# Refining a minibinder against a bacterial anti-anti-sigma factor

A tyrosine in a loop is the only aromatic residue at this site on a bacterial anti-anti-sigma factor. The rest of the surface mixes isoleucines and a methionine with polar and charged side chains. A helical minibinder of 91 residues meets it through its first and third helices.

Target sequence: MSSITGKSIRDGIVIISTEGYFNKDLGEALKAVTDEEIKNGHKNFLINLENSKIVNSIGASILIEIIEDLQSMDGSLNFCNLAPIIAKTFKIMGLTKYCETFENEDAAIAKLA

Starting binder: PPGLTPAEREQHRKNALYLPVLTVLMPVYIEDAGKRVAGNGRLKARHDELAREINALMPRAVAAFRRADSRRFMRILNQIEDKGYEIPTLN

Structure prediction before any mutation:
């Protein structure tokens, strides 16, 4: 079972945590949450993947869509706590050209804020 | 390929991003998982069955991509990736 497990805001960055297989369903759930927060005036996001150890191509493609949407409004989508396989998938699909990945939330906030 | 709608052309471009995940990364996932279950007869049998199914589907996905048959490519991509992530111990 995959789901959004948490949402918080630190230093103007919306932090969203997920769990489970990062597939089409989880990607769509994340897009719904980011779209809602964009309507609330937020544009800088950090996704904590600590509890999502695998991602498929469709899930990653939705992440690309969210990255593109946010970049069009001078915002950002970045990631932390990536399992090695997810990091490889992101690199092969080209996400790393448009986002940063961090060891953990604290490292991400220290750099992004 | 001639005759694609704008939506079909866009999906074909996205499929080019998916292709190396199938052809480069999936074989690595399968090999690594196979080593982790080599000492467990039940898990190895399930792993080998899934690997065989994926290997049978892979050429069909590549062929669909080469024809720009994006609907078929996506269907086969979903099948391959669901089977790959059913392999025990991928996490």
């Amino acid at each position: 079972m995959s789901s959004i497990t948490g949402k918080s805001i630190r230093d103007g960055i919306v932090i969203i945590s997920t769990e489970g297989y990062f597939n089409k369903d989880l990607g769509e759930a994340l897009k719904a949450v980011t779209d809602e927060e964009i309507k609330n005036g937020h544009k800088n996001f950090l996704i904590n993947l600590e509890n999502s150890k695998i991602v498929n191509s469709i899930g990653a493609s939705i992440l690309i869509e969210i990255i593109e949407d946010l970049q069009s409004m001078d915002g950002s989508l970045n990631f932390c706590n990536l399992a090695p396989i997810i990091a490889k998938t992101f690199k092969i699909m080209g996400l790393t050209k448009y986002c940063e990945t961090f060891e953990n939330e604290d490292a991400a906030i220290a750099k992004l804020a | 390929p001639p005759g694609l709608t704008p939506a079909e052309r866009e999906q074909h471009r996205k499929n080019a991003l998916y292709l190396p995940v199938l052809t480069v990364l999936m074989p690595v996932y399968i090999e690594d998982a196979g080593k982790r279950v080599a000492g467990n007869g039940r898990l190895k049998a399930r792993h080998d069955e899934l690997a065989r199914e994926i290997n049978a589907l892979m050429p069909r996905a590549v062929a669909a991509f080469r024809r720009a048959d994006s609907r078929r490519f996506m269907r086969i991509l979903n099948q391959i990736e669901d089977k790959g992530y059913e392999i025990p111990t991928l996490n």

The structures and binding effects described here may be plausible, but all are computed and none is measured. Each design makes one change to the template, meaning the best binder so far, and is compared with it.

## Helix 3 and the target's loops

The Glu81Gln variant is likely to bind the target far less avidly than the template. In helix 3, the binder's Glu81 rests against target Asn56 and Ser57 and hydrogen bonds to Ser57, including its backbone. With glutamine, no reliable bound arrangement emerges. Target Ser57 begins a helix, where exposed backbone NH groups welcome a negative charge, so a neutral amide may be a poor substitute despite its similar shape.

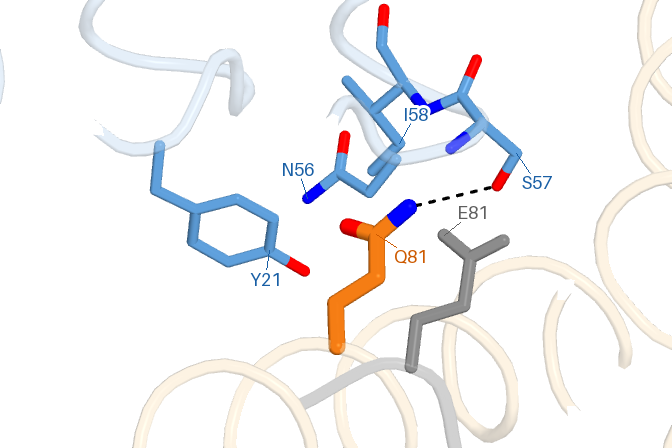
Glu81Gln, with the old side chain in gray, the new one in orange, and target Tyr21, Asn56, Ser57 and Ile58 in blue. Here and below, any dashes link polar atoms that lie close in one sampled model; some don't hold up in repeat predictions, and the text doesn't count them.

The Tyr85Ile variant's predicted grip on the target is looser than before. One turn further along, the binder's Tyr85 lies against target Tyr21, Ile54 and Asn56 and hydrogen bonds to the backbone of Val55. The isoleucine variant cannot be placed with confidence. Isoleucine is hydrophobic, but offers neither a flat ring nor a hydroxyl.

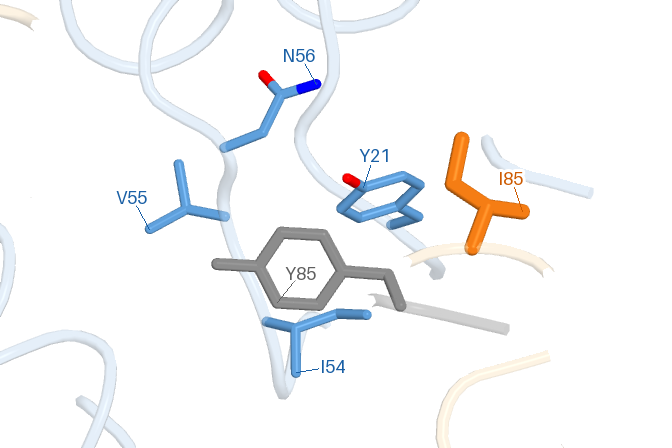
Tyr85Ile beside target Tyr21, Ile54, Val55 and Asn56.

Owing to Tyr85Leu, the modelled complex weakens sharply. Again the binder's position is uncertain, leaving no new contacts to inspect. Leucine suits a helix better than isoleucine does, which suggests that the trouble lies in losing the tyrosine's fit against the target's loops.

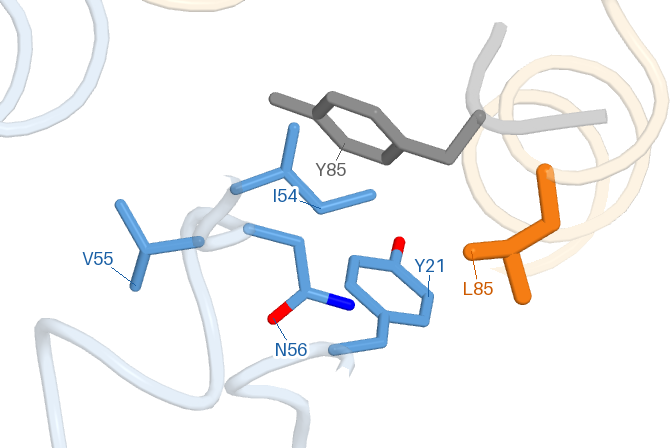
Tyr85Leu, laid onto the earlier design's pose, with target Tyr21, Ile54, Val55 and Asn56.

With Pro88Ile, predicted binding improves greatly. The binder's Pro88, in helix 3, has no lasting contact with the target, whereas isoleucine reaches target Ile54 and Ile85. In helix 1, Tyr18 also gains contact with target Ile58, and Val21 with target Ser57. The likely benefit is a branched hydrophobic side chain settling against two others. This design becomes the template.

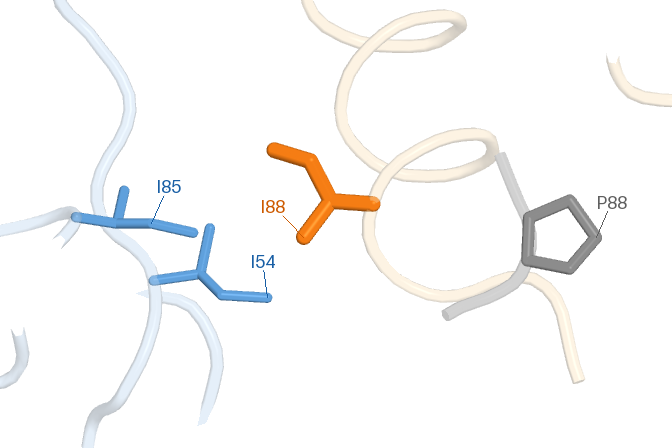
Pro88Ile with target Ile54 and Ile85, the old binder laid onto the new pose.

Swapping in Tyr85Val is expected to leave a weaker binder. Valine still touches target Tyr21 and Ile54, as the tyrosine does in this template, but the binder's Ile88 loses its contact with Ile54. Touching the same neighbors with a smaller surface seems not to be enough.

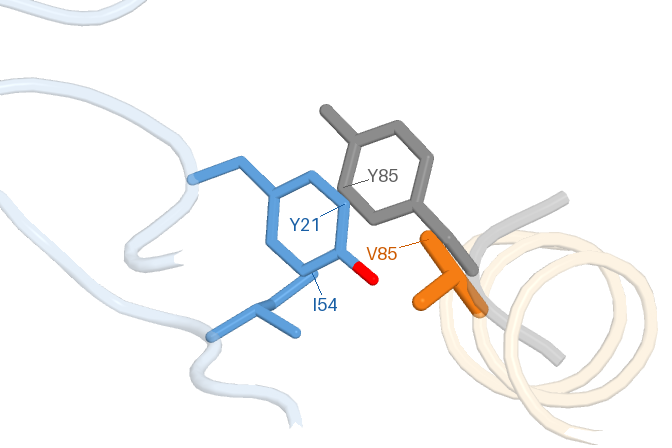
Tyr85Val against target Tyr21 and Ile54.

## Helix 1 around the target's Met93

The Leu17Val variant is likely to bind far less avidly than the template. The binder's Leu17 only grazes target Ile64 and Met93, and valine grazes Met93 alone. Such faint contacts hardly explain so large an effect. Valine's shorter reach and poorer fit to a helical backbone may both contribute.

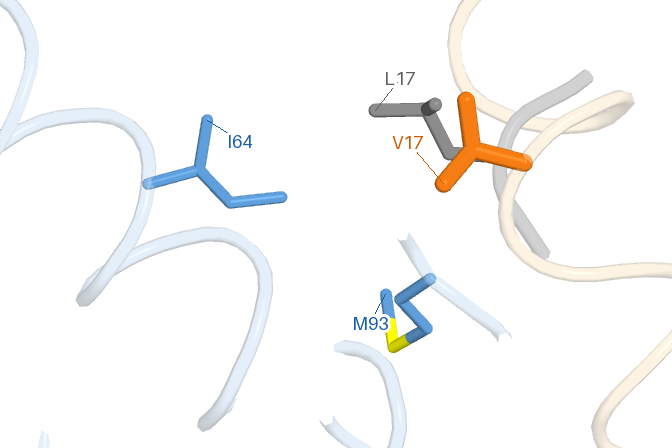
Leu17Val near target Ile64 and Met93.

The Tyr18Phe variant's computed grip is about as tight as before. The binder's Tyr18 lies across target Ser57, Ile58, Ser61 and Met93 and hydrogen bonds to Ser61. Phenylalanine gives up that bond and the Ile58 contact but keeps the rest, so the hydroxyl appears dispensable. The template retains tyrosine.

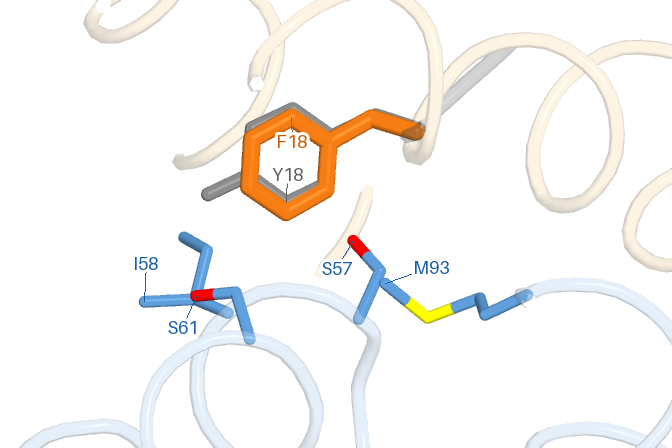
Tyr18Phe with target Ser57, Ile58, Ser61 and Met93.

Owing to Val21Pro, the predicted complex becomes much weaker. The binder's Val21 nestles against target Ser57 and Met93, and the proline variant finds no dependable placement. Proline lacks the backbone NH that a helix needs, so it may distort helix 1 as well as remove valine's close fit.

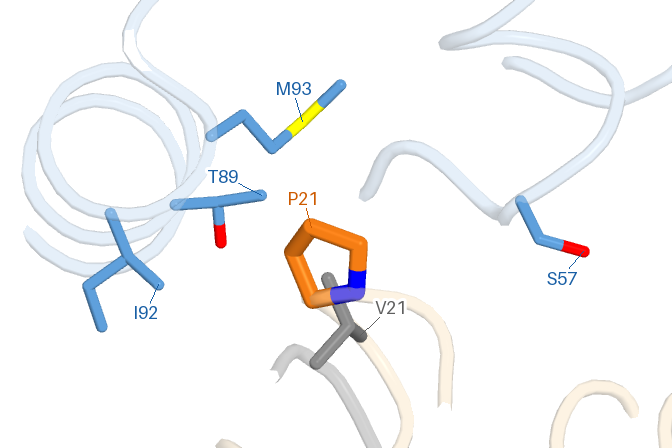
Val21Pro among target Ser57, Thr89, Ile92 and Met93.

With Pro20Leu, modelled binding improves. The binder's Pro20 touches target Ile92, while leucine makes no persistent target contact. The gains lie elsewhere along helix 1: Leu17 meets target Glu65, Val24 meets Met93, and Leu25 meets Asn56. Removing the proline probably lets the helix seat itself better, showing how a residue can help indirectly. This design becomes the template and keeps Ile88.

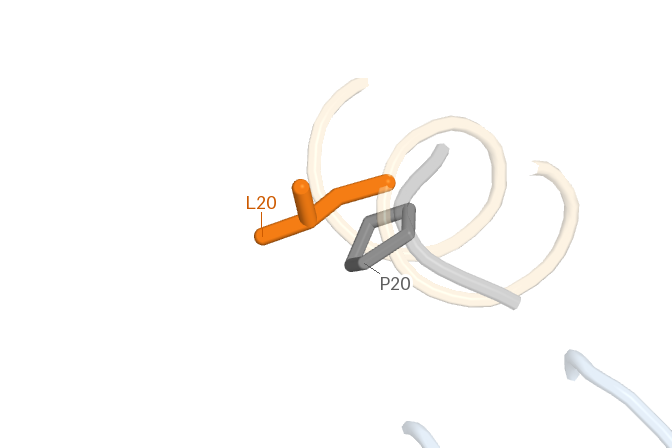
Pro20Leu, the old binder laid onto the new pose, with no target residue close enough to be drawn.

## The rim and the outer helix

Swapping in Tyr85Ala is predicted to weaken the binder. Of the tyrosine's partners, target Tyr21 and Ile54, alanine reaches only Tyr21. The binder's Val21 also loses contact with target Ser61. Like the other aliphatic replacements, a methyl group apparently cannot cover this patch as the ring does.

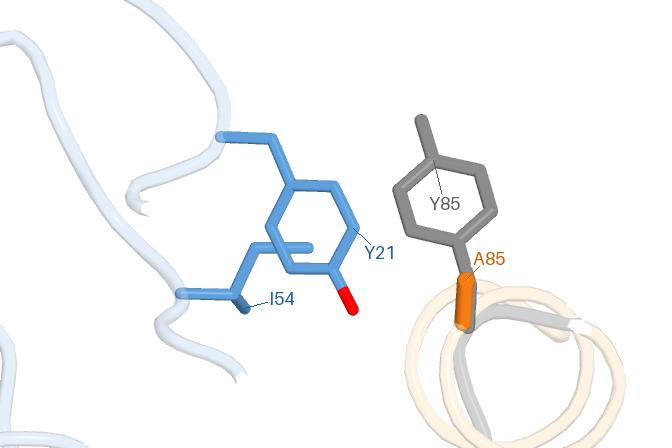
Tyr85Ala facing target Tyr21 and Ile54.

The Arg66Glu variant is likely to bind about as well as the template. Position 66 lies in the binder's helix 2, and neither side chain holds a contact with the target. The binder's Val28 trades target Ile85 for Lys88. Reversing a charge away from the interface seems to matter little, and the change is not kept.

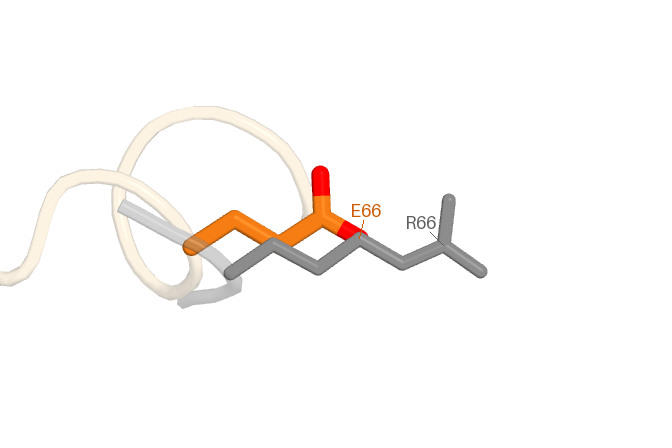
Arg66Glu, with no target residue near enough to be drawn.

The Glu31Pro variant's predicted grip is looser than before. The binder's Glu31, in helix 1, forms a salt bridge with target Lys88, which proline cannot make. The binder's Leu25 also leaves target Ser57. Its Val28 gains contact with Lys88 and its like-charged Lys35 moves away from that lysine, but these shifts evidently do not compensate. The lost bridge and a strained helix are both possible causes.

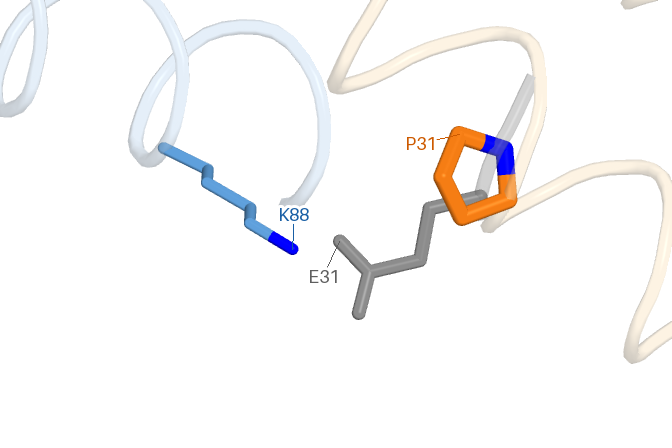
Glu31Pro near target Lys88.

Under Tyr29Ser, the modelled complex stays about as stable as before. The binder's Tyr29, in helix 1, rests on target Ile54 and Ile85 and hydrogen bonds to the Val55 backbone, whereas serine merely brushes Ile85. The binder's Leu25 and Glu81 also lose packing against target Ser57, while Val28 reaches target Lys88 and Lys35 draws away from it. The contacts do not make clear why so much loss is tolerated. Tyr29 stays in the template.

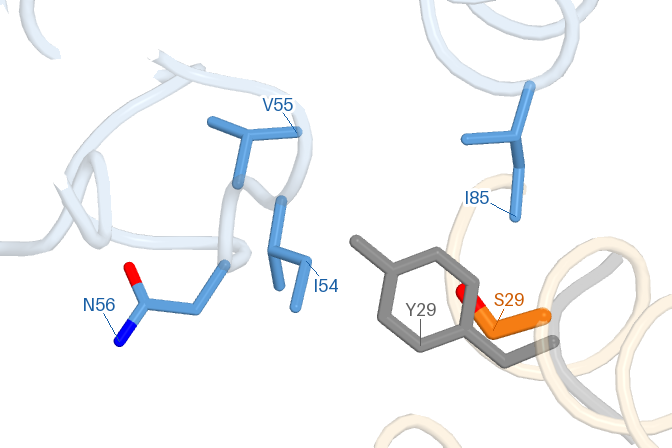
Tyr29Ser with target Ile54, Val55, Asn56 and Ile85.

## Around the target's Ser57 and Lys88

With Glu81Leu, predicted binding weakens greatly. In this template, the binder's Glu81 hydrogen bonds to target Ser57 and to the backbone of both Ser57 and Ile58. Leucine touches Asn56 and Ile58 but makes none of those bonds. Contacts along helix 1 rearrange too, and the binder's Glu31 loses its salt bridge to target Lys88. Together with the glutamine result, this suggests that the start of the target helix calls for a carboxylate.

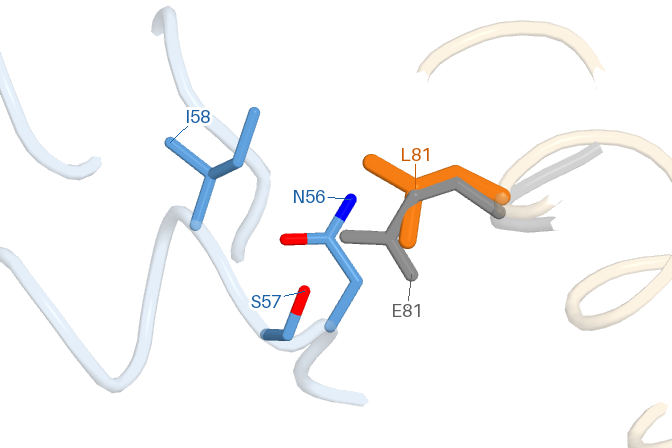
Glu81Leu at target Asn56, Ser57 and Ile58.

Swapping in Val21Ala is expected to leave a much weaker binder. The binder's Val21 now contacts target Ser57, Ser61 and Met93, and alanine keeps only Ser57. A new backbone hydrogen bond between the binder's Leu17 and target Ser61 does not make up the difference. Since alanine is comfortable in helices, the loss points to valine's role in filling this space.

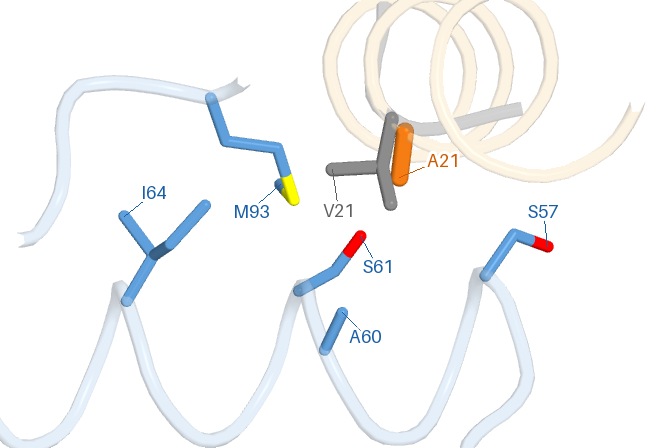
Val21Ala among target Ser57, Ala60, Ser61, Ile64 and Met93.

The Asp32Glu variant is likely to bind about as avidly as the template. The binder's Asp32, in helix 1, touches target Ile85. The longer glutamate keeps that contact and adds a salt bridge to target Lys88, while the binder's Ile88 regains contact with target Ile85. An extra bridge may be worth little where the binder's Glu31 already pairs with the lysine. The change is not carried forward.

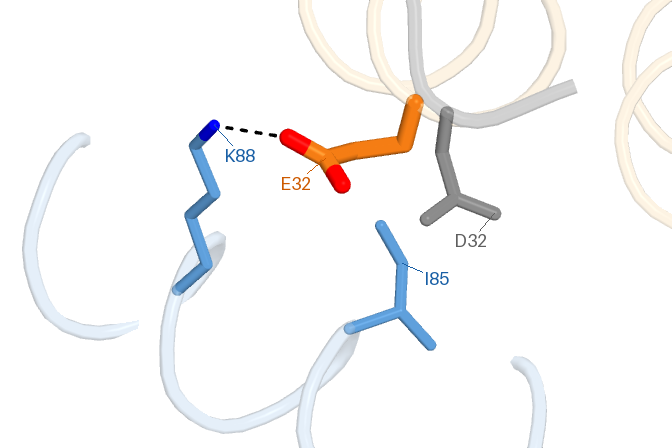
Asp32Glu with target Ile85 and Lys88.

The Leu25Pro variant's computed grip is far looser than before. The binder's Leu25 spans target Val55, Asn56, Ser57 and Thr89, and proline keeps only Thr89. The binder's Tyr29 gains a hydrogen bond to target Thr89, and Asp32 replaces Glu31 as the partner of target Lys88, but Leu17 loses target Glu65 and Val28 loses target Ile85. Proline probably both empties a central space and disturbs helix 1.

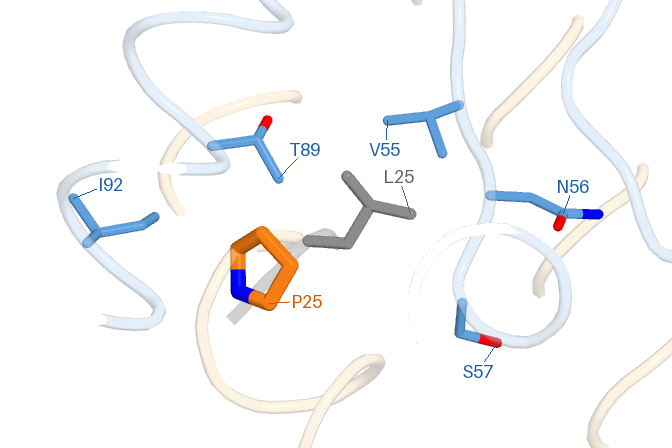
Leu25Pro among target Val55, Asn56, Ser57, Thr89 and Ile92.

## The whole interface

The best design combines Pro88Ile and Pro20Leu. It is predicted to bind far better than the starting binder, and its interface is modelled with confidence.

Final binder: PPGLTPAEREQHRKNALYLLVLTVLMPVYIEDAGKRVAGNGRLKARHDELAREINALMPRAVAAFRRADSRRFMRILNQIEDKGYEIITLN

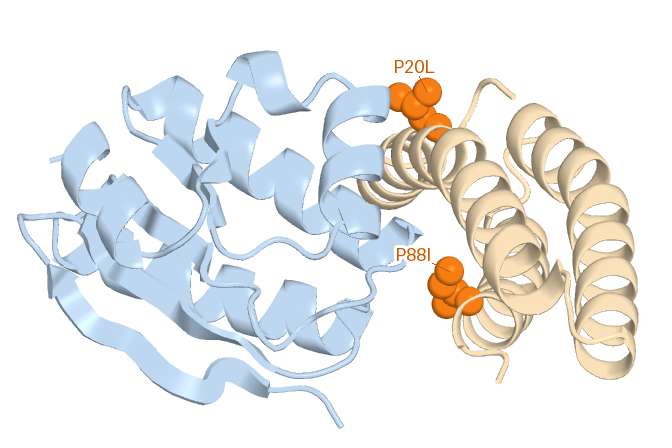
The final complex, with the target in pale blue, the binder in pale orange, and the side chains that differ from the start as orange spheres.

The predictions favor a binder that lays a hydrophobic helical face along this target. Leu17 sits by target Ile64, Val21 fills the space between target Ser57, Ser61 and Met93, and Leu25 reaches from target Val55 to Thr89. On helix 3, they favor Glu81 capping the target helix at Ser57 and Ile58, the ring of Tyr85 against target Tyr21 and Ile54, and a hydrophobic Ile88 beside target Ile54. At the rim, Glu31 supplies an acidic partner for target Lys88.

There appears to be room for variation in the binder's Tyr18 hydroxyl and at positions 29, 32 and 66. The predictions argue against shrinking Leu17 or Val21, neutralizing Glu81, replacing Tyr85 with an aliphatic residue, or placing proline in the stretch of helix 1 that meets the target.